Scientist: Which surface of the target does this nanobody cover?

Colleague: An arginine-bearing helix and the neighbouring loop on a heavy-metal-associated domain-containing protein. All the structures and binding effects we discuss are computed, not measured.

Scientist: Here are the chains, numbered sequentially rather than by an antibody scheme.

Target: MAGMTTRATRVLLGVRGMTRDAGERVAAHLRALPGVLQATPDDGQIEVHYDPSQHTVMDLVRAVRAQGFLAGML

Starting binder: DVQLVESGGGLVQPGGSLRLSCVASGFSISDYTVGWVRQAPGKGLEWVSEIDISGSTYYADSVKGRFAISRDNAKNTLYLQMNRLKPEDTAVYYCARGEDDYGDLTYAGQGTQVTVSS

Modelled complex:
């Protein structure tokens, strides 16, 4: 059984002032990054599952900030 | 006591330039990530730019190629060079310390107004 090669890590990002529509767009942007497995916006937060060998948490925070949001790790 | 004091704002025509300054006291800017956020009239805070301890710079997509962040450690001062200004850049600009606290703006100044209008 060689299917257990994913090294996913979960992080919750806080995103200030994010509307539902903006959250959907930011999550879609994050999902497009290599190594991001899931990104789910909910009520001013985005839950991200990612490969930590490809990104640090700060890479993800900066991807959200590049869209103009104040964001940080929760 | 940590303080950040912004200056250099003003009224400028579209296509113009301004340089903002932020003088820090109570800490050394070389020891922290420092940056700029802005608030347009009637809108929420927008992250603009930061420079980290290593000197790496980061920009919002809306300002890349037009704005340049820098610092002078000897003067404990952060700068934002703003070129090719657009009306949508009109905002109060705040200098802020730390990628730890962007959600709260715990260490930010009182702001400097930038108005881009014909």
């Amino acid at each position: 059984m060689a299917g257990m090669t994913t090294r996913a890590t979960r992080v919750l990002l806080g995103v200030r002032g994010m509307t539902r529509d903006a959250g959907e767009r930011v999550a879609a942007h994050l999902r497009a990054l290599p190594g991001v497995l899931q990104a789910t916006p909910d009520d001013g937060q985005i839950e991200v599952h990612y490969d930590p060998s490809q990104h640090t948490v700060m890479d993800l925070v900066r991807a959200v900030r590049a869209q103009g949001f104040l964001a940080g790790m929760l | 006591d940590v303080q950040l004091v912004e200056s250099g704002g003003g009224l400028v025509q579209p296509g113009g330039s301004l340089r903002l300054s932020c003088v820090a006291s109570g800490f050394s800017i070389s020891d922290y990530t420092v940056g700029w956020v802005r608030q347009a009239p009637g809108k929420g805070l927008e992250w603009v730019s930061e420079i980290d301890i290593s000197g790496s710079t980061y920009y919002a997509d809306s300002v890349k190629g037009r704005f340049a962040i820098s610092r002078d450690n000897a003067k404990n001062t952060l700068y934002l060079q703003m070129n090719r200004l657009k009306p949508e850049d009109t905002a109060v600009y705040y200098c802020a310390r730390g990628e730890d606290d962007y959600g709260d703006l715990t260490y930010a100044g009182q702001g400097t107004q930038v108005t881009v209008s014909s």

How do they meet?

Colleague: Binder Glu50 forms salt bridges with target Arg62 and Arg65, while binder Tyr58 and Trp47, respectively, rest against those arginines. Binder Leu45, Glu46 and Asp61 meet the stretch from target Ala66 to Leu70.

Scientist: What happens if the binder changes tyrosine 102 to glutamate and aspartate 104 to tyrosine?

Colleague: The modelled interaction gets much weaker. Both original residues graze target Arg16, and Tyr102 also brushes target Leu70 and Ala71. The variant has no reliable placement, and the mutations' effects can't be separated.

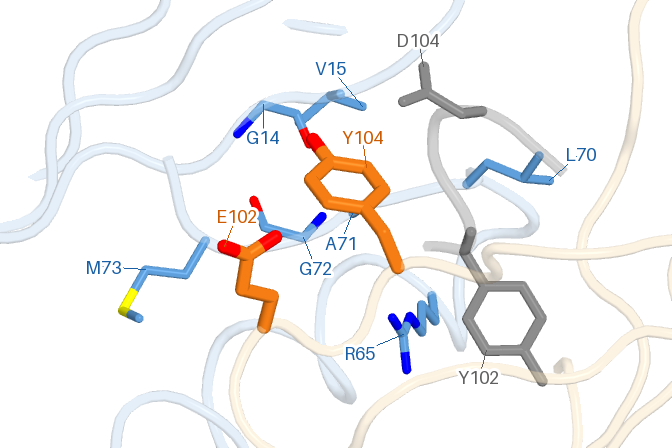
Tyrosine 102 to glutamate and aspartate 104 to tyrosine, overlaid on the earlier pose, with old side chains gray, new ones orange and target residues, including Leu70 and Ala71, blue. Throughout, dashed lines are the polar contacts of just the one model drawn; the text counts only contacts that most of the models share.

Scientist: And glycine 103 to leucine?

Colleague: It greatly weakens the modelled interaction. Gly103 only skims target Arg16, yet with leucine the binder's position becomes uncertain. This loop may need glycine's flexibility in its present surroundings.

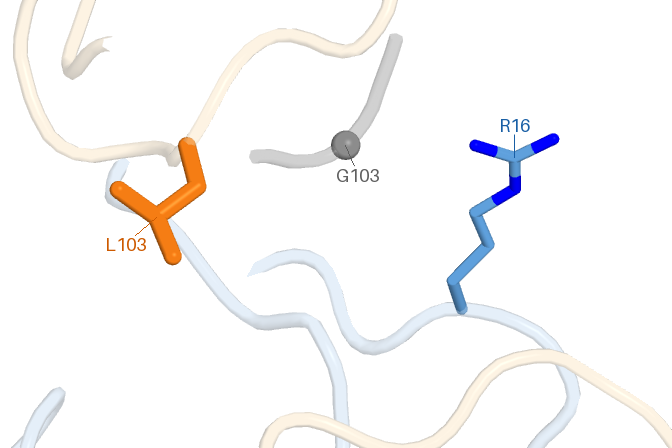
Glycine 103 to leucine, overlaid on the earlier pose near target Arg16.

Scientist: What about glutamate 50 to isoleucine with glutamate 99 to glutamine?

Colleague: The modelled interaction is far weaker, with no dependable pose. Isoleucine cannot form Glu50's salt bridges, a plausible cause, though Glu99, which grazes target Arg65, loses its charge too.

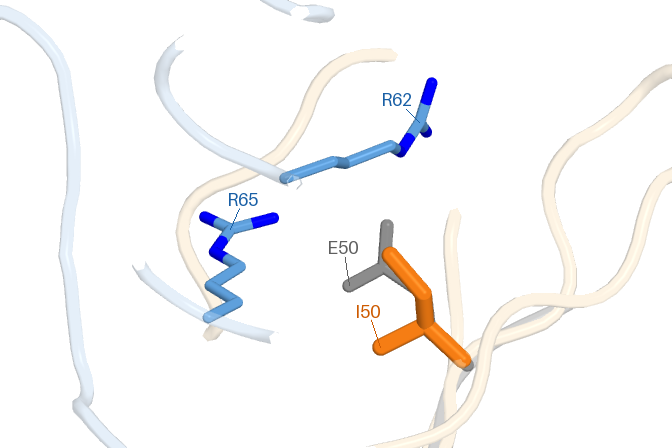
Glutamate 50 to isoleucine, overlaid on the earlier pose near target Arg62 and Arg65.

Scientist: Glutamate 50 to aspartate, with leucine 105 to isoleucine?

Colleague: That weakens the modelled interaction. Asp50 keeps both salt bridges, and Ile105 brushes target Arg16 where leucine had no steady contact, so the contacts don't explain the loss.

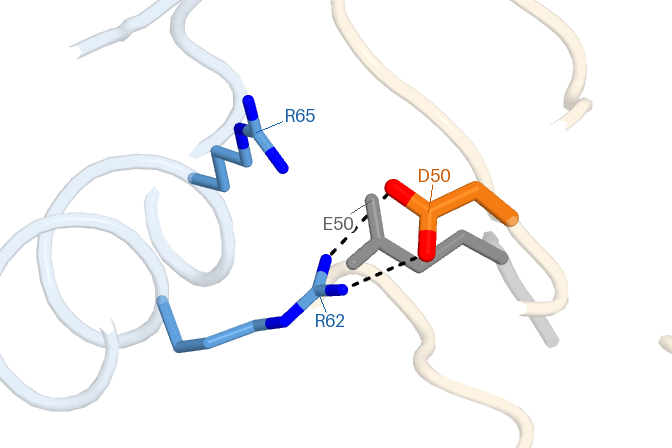
Glutamate 50 to aspartate beside target Arg62 and Arg65.

Scientist: How do tyrosine 58 to aspartate, tyrosine 59 to histidine and tyrosine 102 to glycine fare together?

Colleague: The modelled interaction becomes much weaker. The variant gives up a ring lying against target Arg62 and two that graze the target, and can't be placed reliably. Lost aromatic surface may matter.

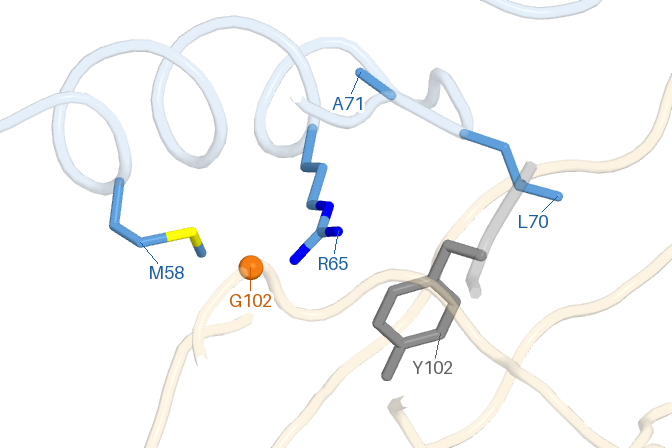
Tyrosine 102 to glycine, overlaid on the earlier pose near target Arg65, Leu70 and Ala71.

Scientist: And glutamate 50 to isoleucine with aspartate 52 to tyrosine?

Colleague: Again the modelled interaction is far weaker and the pose uncertain. Asp52 lightly touches target Arg62, so the pair removes two negative charges near that arginine, probably spoiling the charge match.

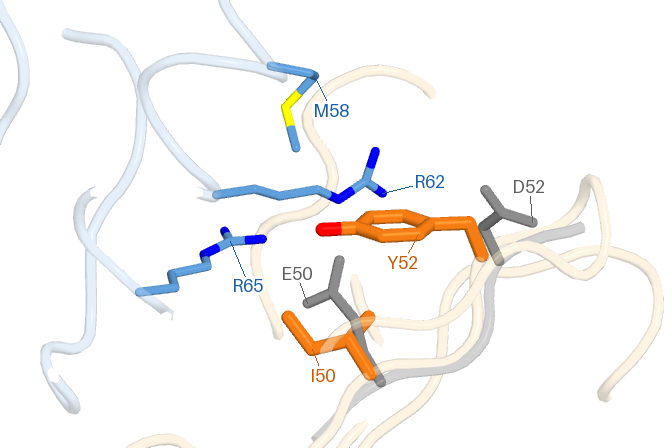
Glutamate 50 to isoleucine and aspartate 52 to tyrosine, overlaid on the earlier pose near target Arg62 and Arg65.

Scientist: What does tyrosine 102 to tryptophan do?

Colleague: The modelled interaction gets stronger. Where tyrosine only brushed the target, tryptophan settles against target Leu70, its larger ring presumably covering more of that hydrophobic side chain. This variant replaces the starting sequence as the working design.

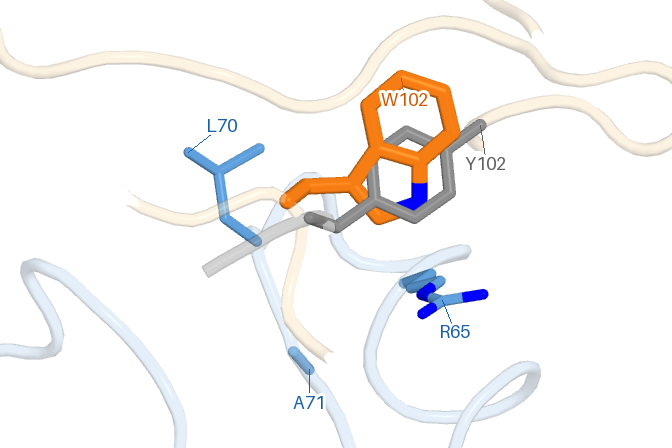
Tyrosine 102 to tryptophan beside target Arg65, Leu70 and Ala71.

Scientist: On that background, what about threonine 33 to aspartate, aspartate 100 to glutamine and glycine 103 to isoleucine?

Colleague: The modelled interaction weakens. Ile103 gains packing against target Gly14, Ala71 and Gly72 and a backbone hydrogen bond to target Arg16, while binder position 33 still lacks steady contact. But Asp100's backbone hydrogen bond to target Arg65 and Glu50's bridge to target Arg62 disappear, perhaps outweighing those gains.

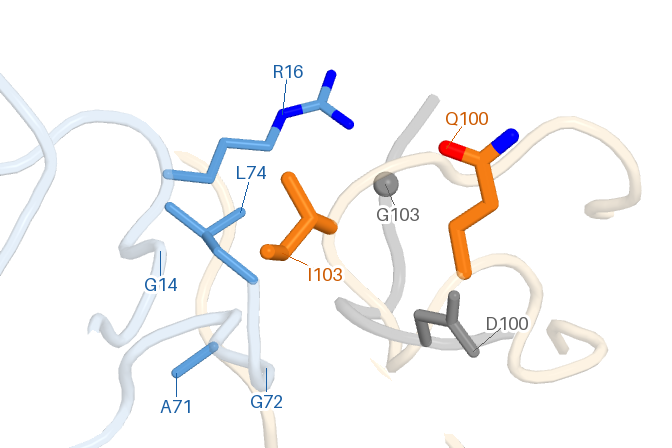
Glycine 103 to isoleucine and aspartate 100 to glutamine near target Gly14, Arg16 and Gly72.

Scientist: And glycine 103 to leucine, now beside Trp102?

Colleague: It gives a weaker modelled interaction. Glycine grazed target Arg16 and Leu70, whereas leucine finds no steady partner. Its loop neighbours gain contacts, but binder Glu50 loses target Arg62, suggesting a shifted fit.

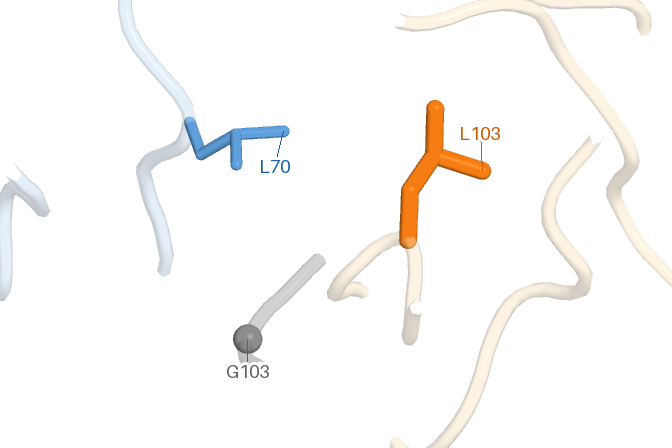
Glycine 103 to leucine near target Leu70, with the old binder overlaid on the new pose.

Scientist: Tyrosine 58 to glutamate with aspartate 101 to tyrosine?

Colleague: The modelled interaction gets much weaker, leaving no trustworthy pose. In the working design, Tyr58 lies against and hydrogen-bonds to target Arg62, and Asp101 forms a salt bridge with target Arg16. Either replacement could be responsible.

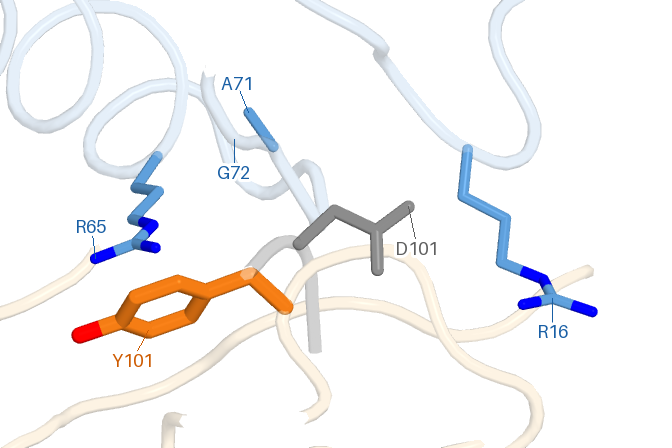
Aspartate 101 to tyrosine near target Arg16 and Arg65.

Scientist: What about tyrosine 59 to isoleucine, aspartate 100 to asparagine and aspartate 101 to glutamate?

Colleague: Together they weaken the modelled interaction. Binder position 59 still grazes target Ala66, but 100 loses its hydrogen bond to target Arg65, and 101 trades its salt bridge for a light touch on target Met58. New contacts from binder Trp102 and Gly103 apparently don't compensate.

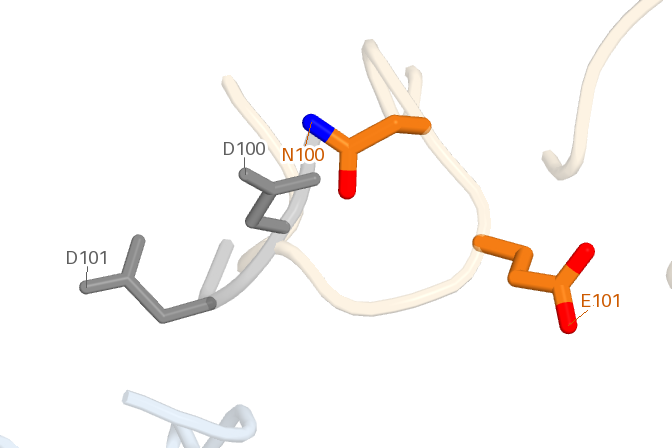
Aspartate 101 to glutamate and aspartate 100 to asparagine, with the old binder overlaid on the new pose.

Scientist: And glutamate 50 to glutamine alone?

Colleague: The modelled interaction is far weaker, and the binder can't be placed with confidence. Glutamine has nearly glutamate's shape but cannot form salt bridges with the target arginines, which suggests the charge itself matters.

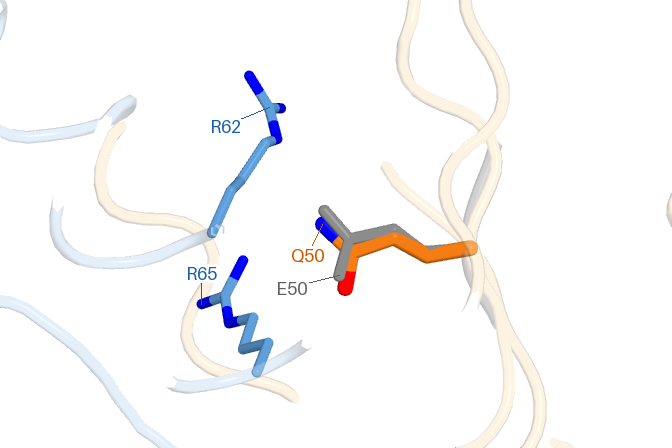
Glutamate 50 to glutamine, overlaid on the earlier pose near target Arg62 and Arg65.

Scientist: How about aspartate 52 to glutamate, tyrosine 58 to phenylalanine and threonine 106 to glutamine?

Colleague: These strengthen the modelled interaction, and all three enter the working design. Glu52 keeps the salt bridge that Asp52 now makes with target Arg62, and Phe58 retains the packing there without the hydrogen bond. Binder Glu50 loses that arginine, binder Asp101 gains packing against target Arg16, and position 106 has no steady contact either way. The longer acid may reach more comfortably, but the contacts don't clearly explain the gain.

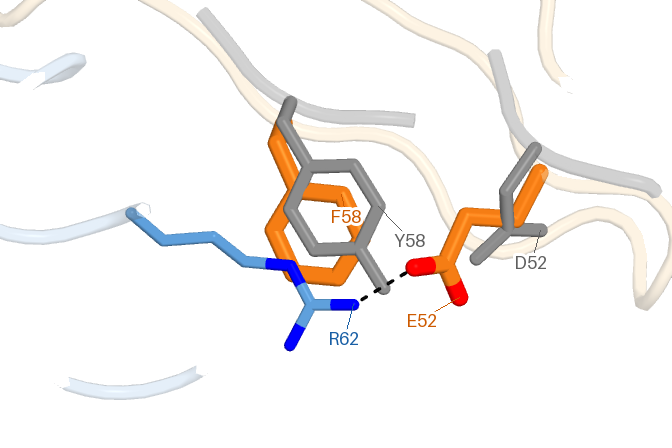
Tyrosine 58 to phenylalanine and aspartate 52 to glutamate beside target Arg62.

Scientist: What about glycine 103 to glutamine with aspartate 104 to serine?

Colleague: The modelled interaction gets stronger, and both are carried forward. Where glycine made only glancing contact, Gln103 hydrogen-bonds to the backbone of target Gly14 and Leu70, lies against target Gly14 and Gly72, and makes a backbone hydrogen bond to target Arg16. Ser104, like aspartate, just brushes that arginine. Binder Val37 and Trp47 gain packing, Asp100 loses its hydrogen bond, and Asp101 switches from target Arg16 to Arg65. Glutamine's amide plausibly suits the exposed backbone, though serine's share is unknown.

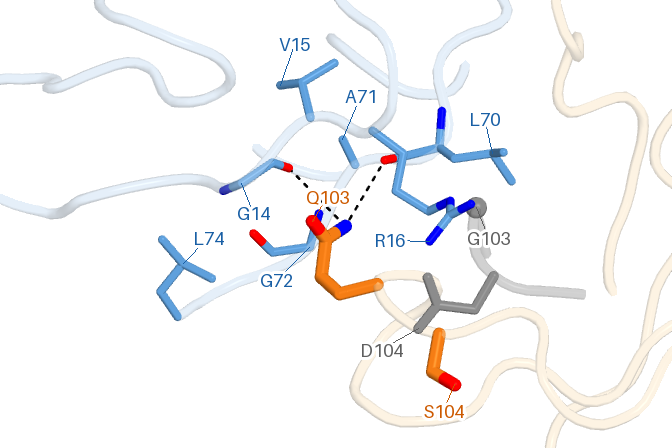
Glycine 103 to glutamine and aspartate 104 to serine near target Gly14, Arg16 and Leu70, with the old binder overlaid on the new pose.

Scientist: And tryptophan 102 to tyrosine with glutamine 103 to serine?

Colleague: A much weaker modelled interaction results. Tyr102 keeps tryptophan's contact with target Arg65 but not Leu70, and Ser103 retains only the backbone bond to target Arg16. Binder Asp101 also loses its salt bridge. The smaller side chains probably fill this surface less well.

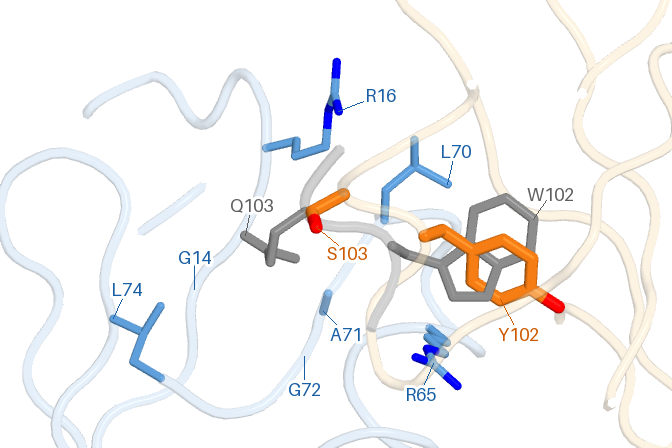
Glutamine 103 to serine and tryptophan 102 to tyrosine near target Arg16, Arg65 and Leu70.

Scientist: Glutamate 50 to leucine, aspartate 101 to glutamate and leucine 105 to isoleucine?

Colleague: The modelled interaction weakens sharply, with no reliable pose. The variant alters both acids paired with target Arg65 and the leucine now resting on target Arg16. Lost charge at binder position 50 is a likely contributor.

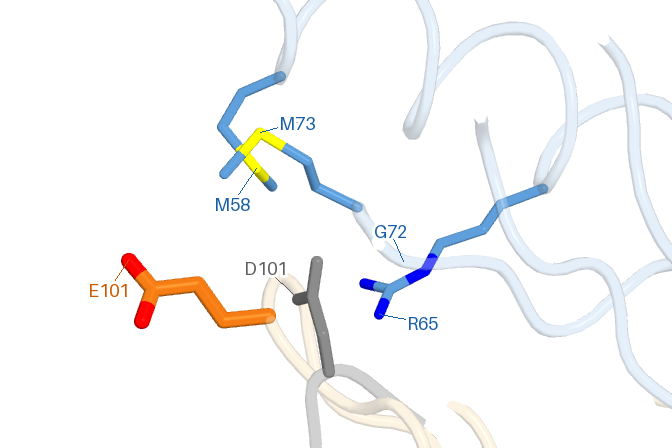
Aspartate 101 to glutamate near target Arg65, Gly72 and Met73.

Scientist: What about glutamate 50 to aspartate, phenylalanine 58 to leucine and tyrosine 59 to threonine?

Colleague: They make the modelled interaction much weaker and the placement uncertain. The acid facing target Arg65 shortens, and the rings against target Arg62 and near target Ala66 go, so both reach and packing may suffer.

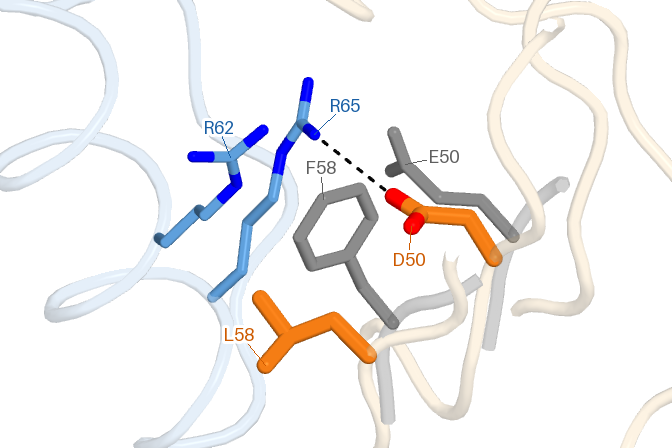
Phenylalanine 58 to leucine and glutamate 50 to aspartate near target Arg62 and Arg65.

Scientist: And glutamine 103 to leucine?

Colleague: The modelled interaction is about unchanged, so the working design keeps glutamine. Leu103 loses the hydrogen bonds and merely grazes target Leu70, and binder Asp101 loses contacts too. However, binder Trp102 gains packing against target Gly14, Arg16 and Ala71, which may compensate. The effect of position 103 seems to depend on the surrounding loop.

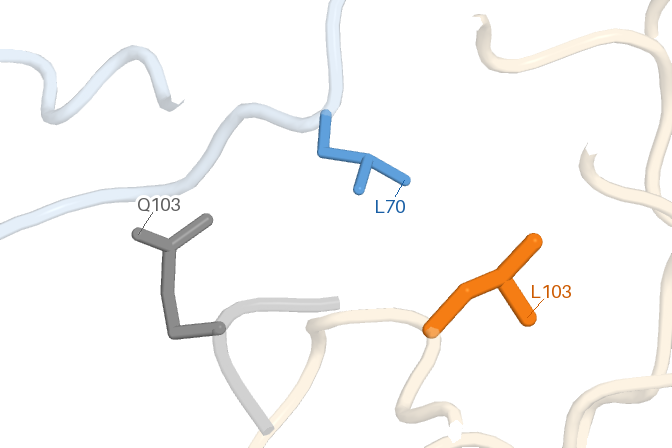
Glutamine 103 to leucine near target Leu70, with the old binder overlaid on the new pose.

Scientist: Which design is best overall?

Colleague: The one carrying Glu52, Phe58, Trp102, Gln103, Ser104 and Gln106. Its modelled interaction is far stronger than the starting design's, and its interface is predicted with confidence.

Final binder: DVQLVESGGGLVQPGGSLRLSCVASGFSISDYTVGWVRQAPGKGLEWVSEIEISGSTFYADSVKGRFAISRDNAKNTLYLQMNRLKPEDTAVYYCARGEDDWQSLQYAGQGTQVTVSS

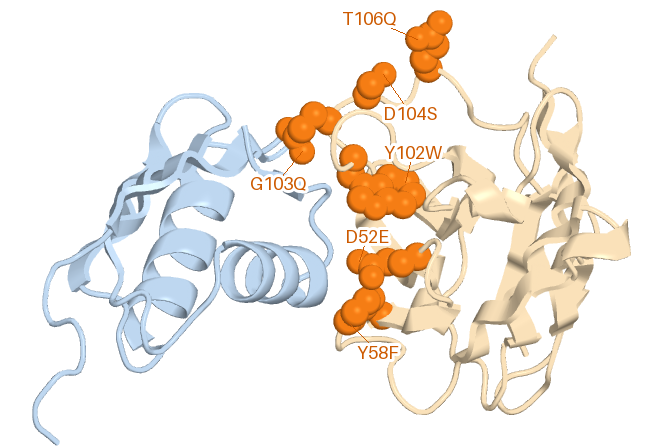
The whole final complex, with the target pale blue, the binder pale orange and side chains that differ from the start as orange spheres.

Scientist: So what does this target want from a binder?

Colleague: The predictions favor acids facing its helix: binder Glu50 and Asp101 for target Arg65, and binder Glu52 for target Arg62, with an aromatic ring at binder position 58 alongside. They also favor hydrophobic cover for target Leu70, supplied by binder Val37, Leu45, Trp47 and Trp102, though only Trp102's benefit is isolated. At binder position 103, glutamine reaches the target backbone, but leucine does about as well in the final loop.

They argue against neutralizing binder position 50, since every variant doing so has a far weaker modelled interaction. Shortening that acid, removing the ring at 58, replacing Asp101 or shrinking residue 102 also looks unfavorable, although that evidence comes only from combined mutations.